The target was the FixH family protein from Psychrobacillus soli.

Target sequence: MVLTGCGAEEANHTNHEETTFQEIVVQIQTPEQLPVGEEVVLAAKVSQGEKAVDDADKVEFEVWESGLRDEGQMIEGTLTKDGVYEANYTFDHDGVYYMFAHTTARGLHTMPKQKLTVGSPDLSARITR

Starting binder sequence: RYKIFRRKIKVDGEDLYLYASYSYELKRFLVWLYRDEELIEKKNAPYKKLSDNVYELTVKGVKVIVTLN

Co-folded model of the target and the binder:
């Protein structure tokens, strides 16, 4: 979310003749609390500067339950609107999960991470670490 | 064009999860190395080309063979 700001717009380089190159920003929009057994939407918004990126080369969601990395899954996302890429997914049991939003766009790759709480996992059995 | 892949590798007896992205334009491998959800390392990995589409990366001193399709 936070990008390094350097005040480049008013630095030593003046004029509007050059386009400032900016990184892509990927914002996961999947809710942090999700129901078990119901189809939910995994989502990420891709932007560069203030502009939506509707032509990412690929957006893939990786989802795994904490401590069970070998059982993680990759789900391809598709553009729905305004740089938002989505995929349907159903969690089949309560647990603490993590997701990446693997995004390749504009010659860059980034994969932001988000913790997902699915159902009502035992509060005393949280992620070790 | 860019390709990303995911590989489980063993470093000092521990299973870690490697992601690598190759930039055909820049001829660079950018790698991420994870322990579960914890990022251990993100860098451009040293590598050498072994043959068409086959590369050997070095990650934390471990040689990793990658084939780009």
């Amino acid at each position: 979310m936070v990008l390094t700001g350097c005040g480049a717009e008013e630095a030593n380089h003046t004029n509007h003749e050059e386009t400032t190159f900016q990184e892509i920003v990927v914002q996961i929009q999947t809710p942090e609390q999700l129901p078990v057994g119901e189809e939910v939407v995994l989502a990420a918004k891709v932007s560069q500067g203030e502009k939506a990126v509707d032509d990412a080369d690929k957006v893939e969601f990786e989802v795994w339950e904490s401590g069970l990395r070998d059982e993680g899954q990759m789900i391809e996302g598709t553009l729905t609107k305004d740089g938002v890429y989505e995929a349907n997914y159903t969690f089949d049991h309560d647990g603490v999960y993590y997701m990446f939003a693997h995004t390749t766009a504009r010659g860059l790759h980034t994969m932001p991470k988000q913790k997902l709480t699915v159902g009502s996992p035992d509060l005393s059995a949280r992620i070790t670490r | 064009r860019y390709k990303i892949f995911r590989r489980k590798i063993k470093v000092d007896g521990e299973d870690l999860y490697l992601y690598a992205s190759y930039s055909y334009e820049l001829k660079r491998f950018l790698v991420w190395l994870y322990r579960d959800e914890e990022l251990i390392e993100k860098k451009n990995a040293p590598y050498k080309k072994l043959s068409d589409n086959v590369y050997e990366l070095t990650v934390k001193g471990v040689k990793v063979i990658v084939t780009l399709n």

All structures and binding outcomes described here were computed rather than measured.

Trial 1 made the replacement K8I in the binder, and the variant's predicted grip on the target was far looser than before. K8, in the first strand, had rested against target D70 and formed a salt bridge with it. Isoleucine cannot pair with a carboxylate, which may explain why no reliable complex emerged. The starting design remained the parent sequence, meaning the best so far.

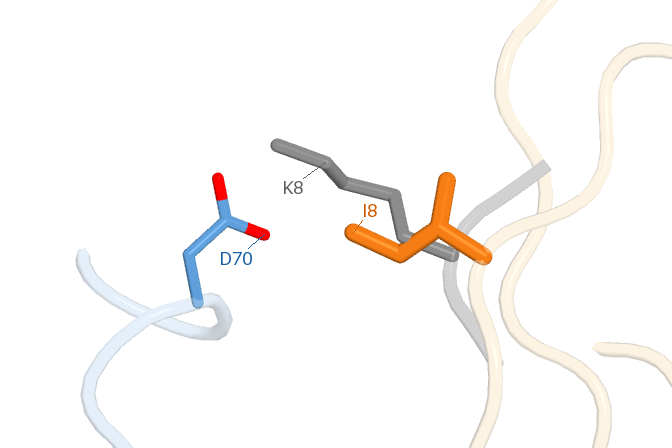
K8I beside target D70, with the old side chain in gray, the new one in orange and target residues in blue. The close-ups each come from a single predicted structure, whose polar contacts are dashed; only those that persist from model to model count as bonds in the text.

Trial 2 combined I4D+Y17R, and the predicted binding outlook was strongly negative, with no dependable pose. Binder I4 had lain against target H109, while Y17, in the second strand, had leaned on target R69 and hydrogen-bonded to D70. Either a carboxylate in a nonpolar contact or a positive charge beside R69 could have been responsible.

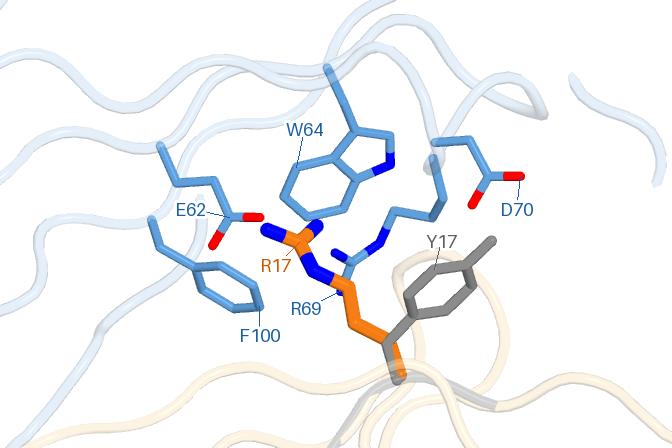
Y17R laid onto the earlier pose, near target W64, R69 and D70.

Trial 3, I4L+Y19N+R35K, was computed to be highly unfavorable and left the binding mode unresolved. Binder Y19 had hydrogen-bonded to target E62 and R69 while nestling against E62, F100, H102 and M111. Asparagine's short reach was a plausible cause, although I4L also altered the contact with target H109. Binder R35 had made no lasting contact.

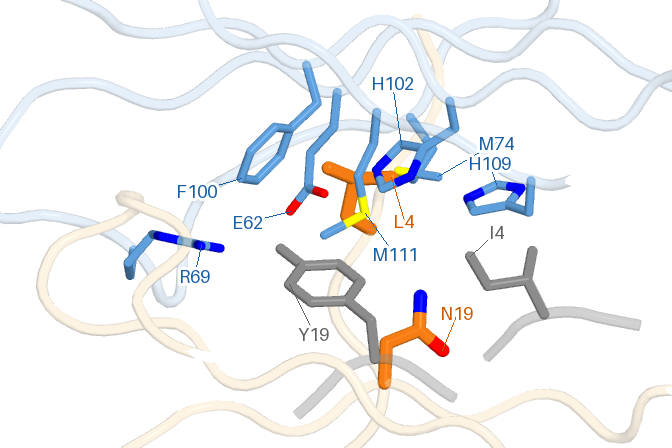
Y19N and I4L laid onto the earlier pose, among target E62, R69, F100, H102, H109 and M111.

Trial 4 tested Y19F alone. The modelled grip was much looser, and the binder could not be placed with confidence. Phenylalanine keeps the ring but lacks the hydroxyl, so the hydrogen bonds to target E62 and R69 appeared to be essential.

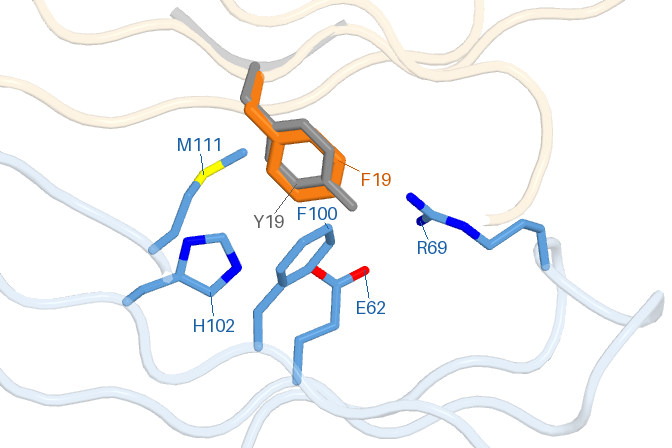
Y19F laid onto the earlier pose, among target E62, R69, F100, H102 and M111.

Trial 5 introduced K3N+R6K, for which the predicted outlook was positive. Binder R6 had formed a salt bridge with target E62 and a hydrogen bond to the backbone of R69. K6 gave up that hydrogen bond but kept the salt bridge and settled against E62, still near the like charge of R69. Binder N3 only grazed target K58, where K3 had made no persistent contact. A closer fit to E62 may have helped, though the replacements were not tested separately. Both entered the parent sequence.

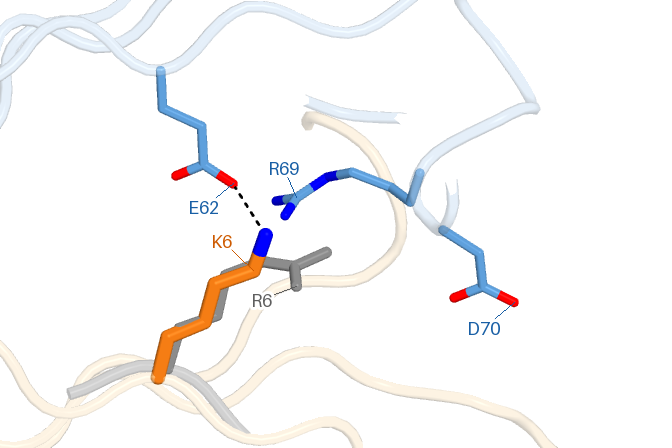
R6K beside target E62, R69 and D70.

Trial 6, I4S, was predicted to be very unfavorable. Isoleucine had lain against target H109, whereas serine held no stable contact. The position seemed to need more nonpolar surface than a small polar side chain offers.

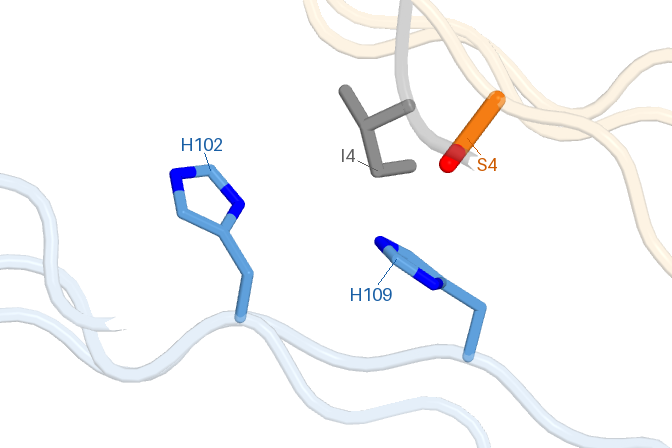
I4S near target H102 and H109.

Trial 7 made L16A+Y17W+K43A, and the expected grip was looser than that of the parent sequence. Binder W17 lay against target R69 and D70 but lacked the tyrosine's hydrogen bond to D70. Neighboring contacts rearranged: binder K8 no longer nestled against D70, Y34 traded target M111 for K113, and E37 engaged target W64. The missing hydrogen bond was a possible cause, but the alanines, though clear of the target, might have affected the fold.

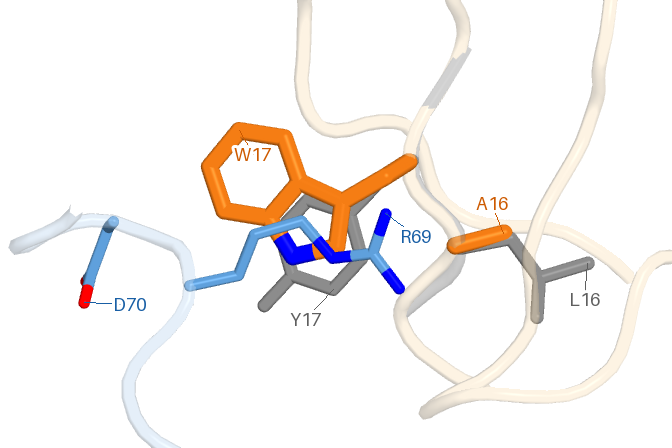
Y17W and L16A, with the old binder laid onto the new pose, near target R69 and D70.

Trial 8 combined I4F+L30F+Y47F, and the computed binding outlook was positive. Binder F4 kept the contact with target H109 and also reached H102, as suits a broad aromatic ring meeting histidines. Binder positions 30 and 47 stayed away from the target, making F4 the likeliest contributor, although effects within the fold could not be excluded. All three were carried into the parent sequence.

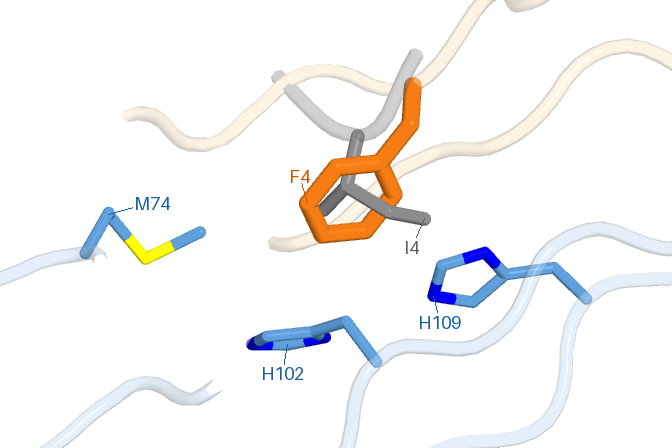
I4F beside target M74, H102 and H109.

Trial 9, Y2T+Y34I+D36Q, was strongly unfavorable in the prediction. Shortening binder Y2 removed its contacts with target K58 and T104, and I34 retained target F100 but lost M111. Binder loop residue D36 had hydrogen-bonded to target W64 and the G67 backbone and formed a salt bridge with R69; Q36 kept only the hydrogen bond from its own backbone to R69. New hydrogen bonds from binder S23 and E37 apparently could not offset such scattered losses.

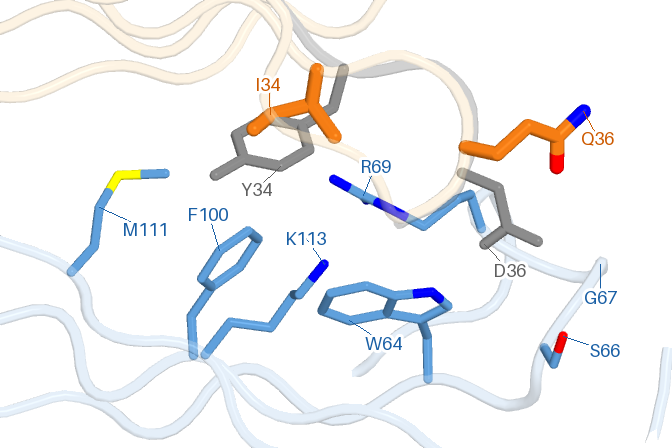
D36Q and Y34I among target W64, G67, R69, F100 and M111.

Trial 10 tested E25H, and the predicted grip was about as tight as before. Binder E25, in a loop, had only brushed target R106, and histidine made no lasting contact. Binder E37 also slipped off target K113. The glutamate seemed to contribute little, and the parent sequence was unchanged.

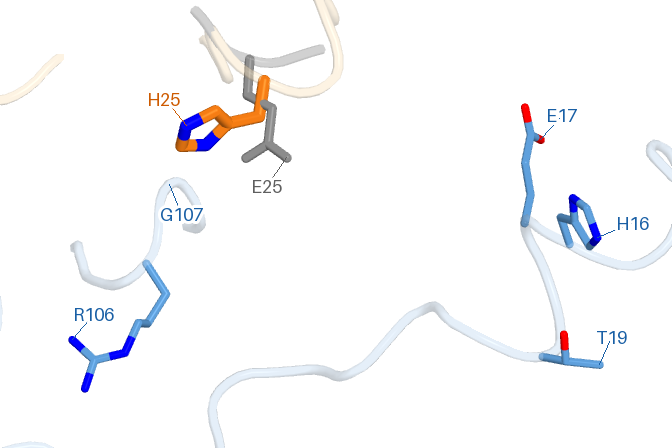
E25H near target R106 and G107.

Trial 11 made E25V+E38I, with a roughly neutral computed outlook. Binder V25 skimmed target F21, R106 and G107, and neighboring L26 came to rest on F21. I38 lost the glutamate's faint contact with target K113. These peripheral exchanges were apparently small or offsetting, and neither replacement was kept.

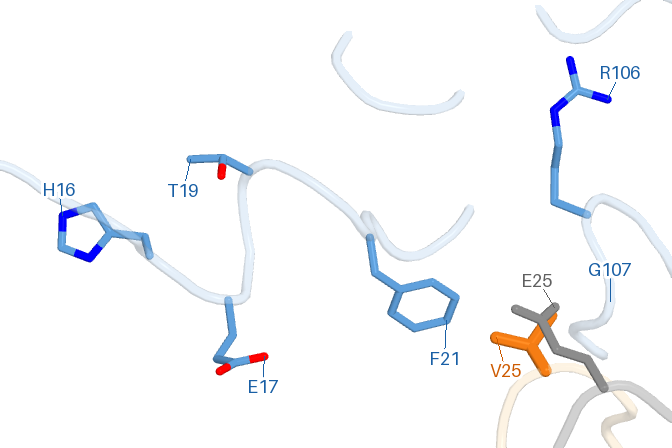
E25V near target F21, R106 and G107.

Trial 12, Y19I, was predicted to be highly unfavorable and yielded no trustworthy complex. Isoleucine offers neither a ring for target F100, H102 and M111 nor a hydroxyl for E62 and R69. As with Y19F, nonpolar bulk alone seemed insufficient at this partly polar site.

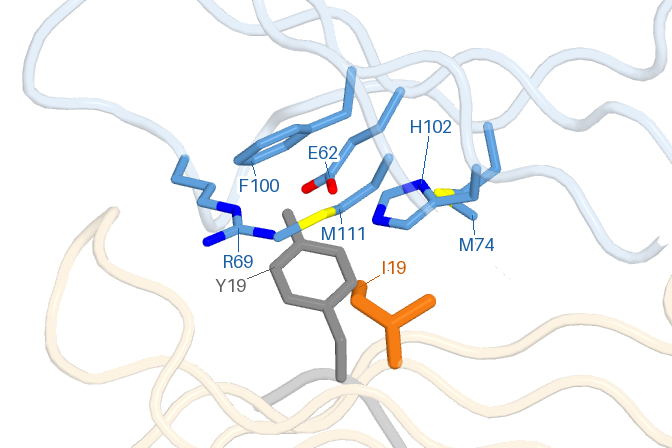
Y19I among target E62, R69, F100, H102 and M111.

Trial 13 introduced E25R+W32F+D36N, and the modelled grip loosened as the pose shifted. Binder F32, in the third strand, kept target M111 but lost the tryptophan's contact with H109. N36, like Q36 earlier, retained only its backbone hydrogen bond to target R69, suggesting that the aspartate's charge mattered. Binder R25 merely brushed target R106. The decline could not be assigned to any one replacement.

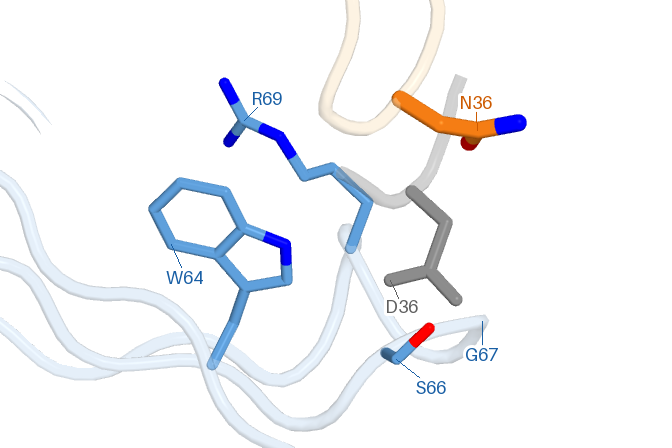
D36N beside target W64, S66, G67 and R69.

Trial 14 tested F4Q, whose predicted outlook was strongly negative, with no well-defined pose. Glutamine is longer than the serine tried earlier, yet it too was a poor substitute. The surface of target H102 and H109 therefore appeared to call for nonpolar character as well as reach.

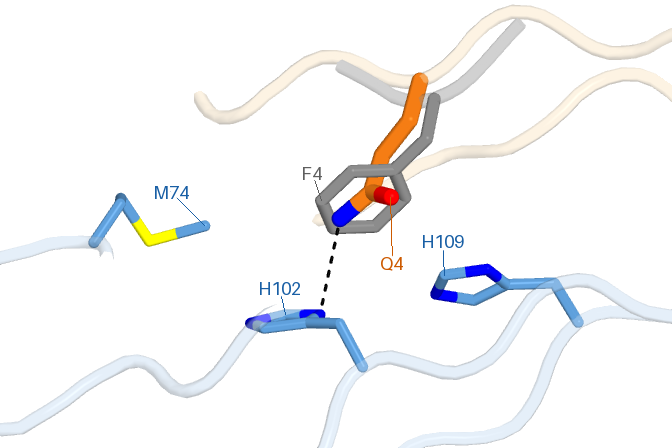
F4Q near target M74, H102 and H109.

Trial 15, F4E+K6Y+E38R, was computed to be very unfavorable and gave no credible binding mode. It replaced the binder's ring at target H102 and H109 with a charge and removed the lysine that paired with target E62. It also reversed a binder charge near target K113. Any of these could have contributed.

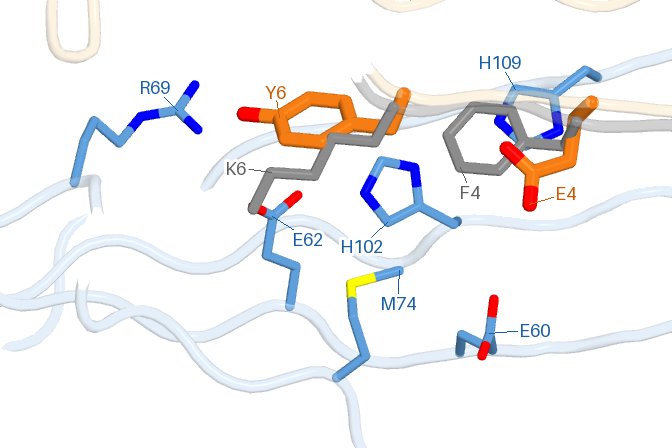
F4E and K6Y laid onto the earlier pose, near target E62, R69, H102 and H109.

Trial 16 made E25P, and the predicted grip was tighter than before. Where glutamate had grazed target R106, proline sat against G107. Binder S23 gained a hydrogen bond to the G107 backbone, while binder D36 lost its salt bridge with target R69. Histidine and valine had brought no clear gain, so removing the charge was probably not the explanation; proline may instead have held the loop in a shape that fitted G107. The replacement joined the parent sequence.

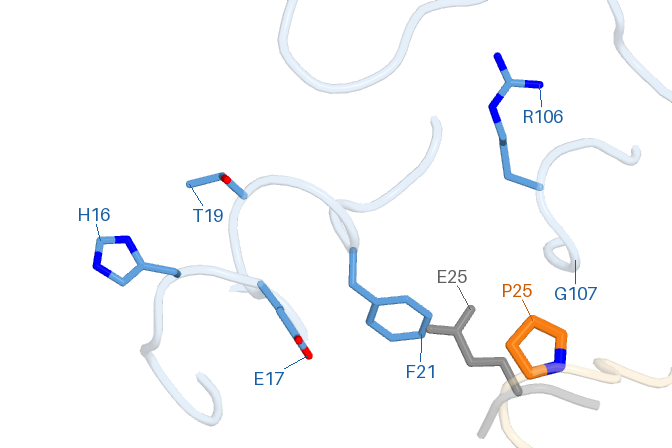
E25P near target F21, R106 and G107.

The best design overall carried K3N+I4F+R6K+E25P+L30F+Y47F. It had a confidently modelled interface and was predicted to bind far better than the starting design.

Final binder sequence: RYNFFKRKIKVDGEDLYLYASYSYPLKRFFVWLYRDEELIEKKNAPFKKLSDNVYELTVKGVKVIVTLN

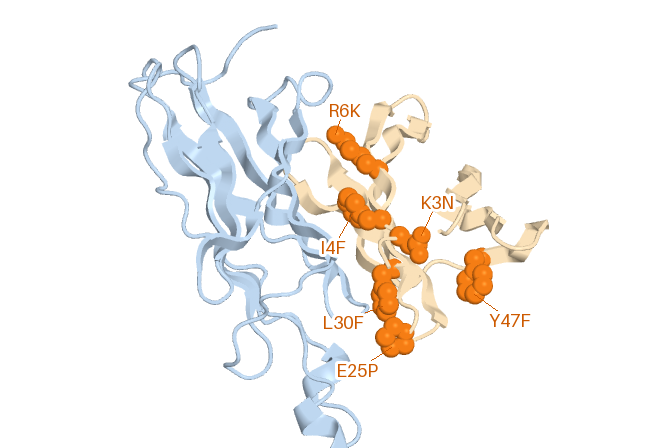
The whole final complex, with the target in pale blue, the binder in pale orange and side chains that differ from the start as orange spheres.

The predictions favored a binder that laid aromatic side chains across the target's strands and matched the adjoining charges. The clearest requirements were tyrosine at binder position 19, with its ring on target F100, H102 and M111 and its hydroxyl available to E62 and R69; a large nonpolar residue at 4, preferably phenylalanine, for target H102 and H109; and lysine at 8 for target D70. Proline at binder position 25 suited the target's G107 loop.

Evidence from combined replacements, and so less certain, supported binder K6 opposite target E62, Y17 beside R69 and D70, and D36 beside W64 and G67. It also supported keeping the rings of binder Y2, W32 and Y34, which covered target K58, T104, H109, M111 and F100. The changes to avoid, according to the predictions, were polar or charged residues at binder position 4, loss of the hydroxyl at 19 or the charge at 8, and probably any shrinking of these aromatic contacts.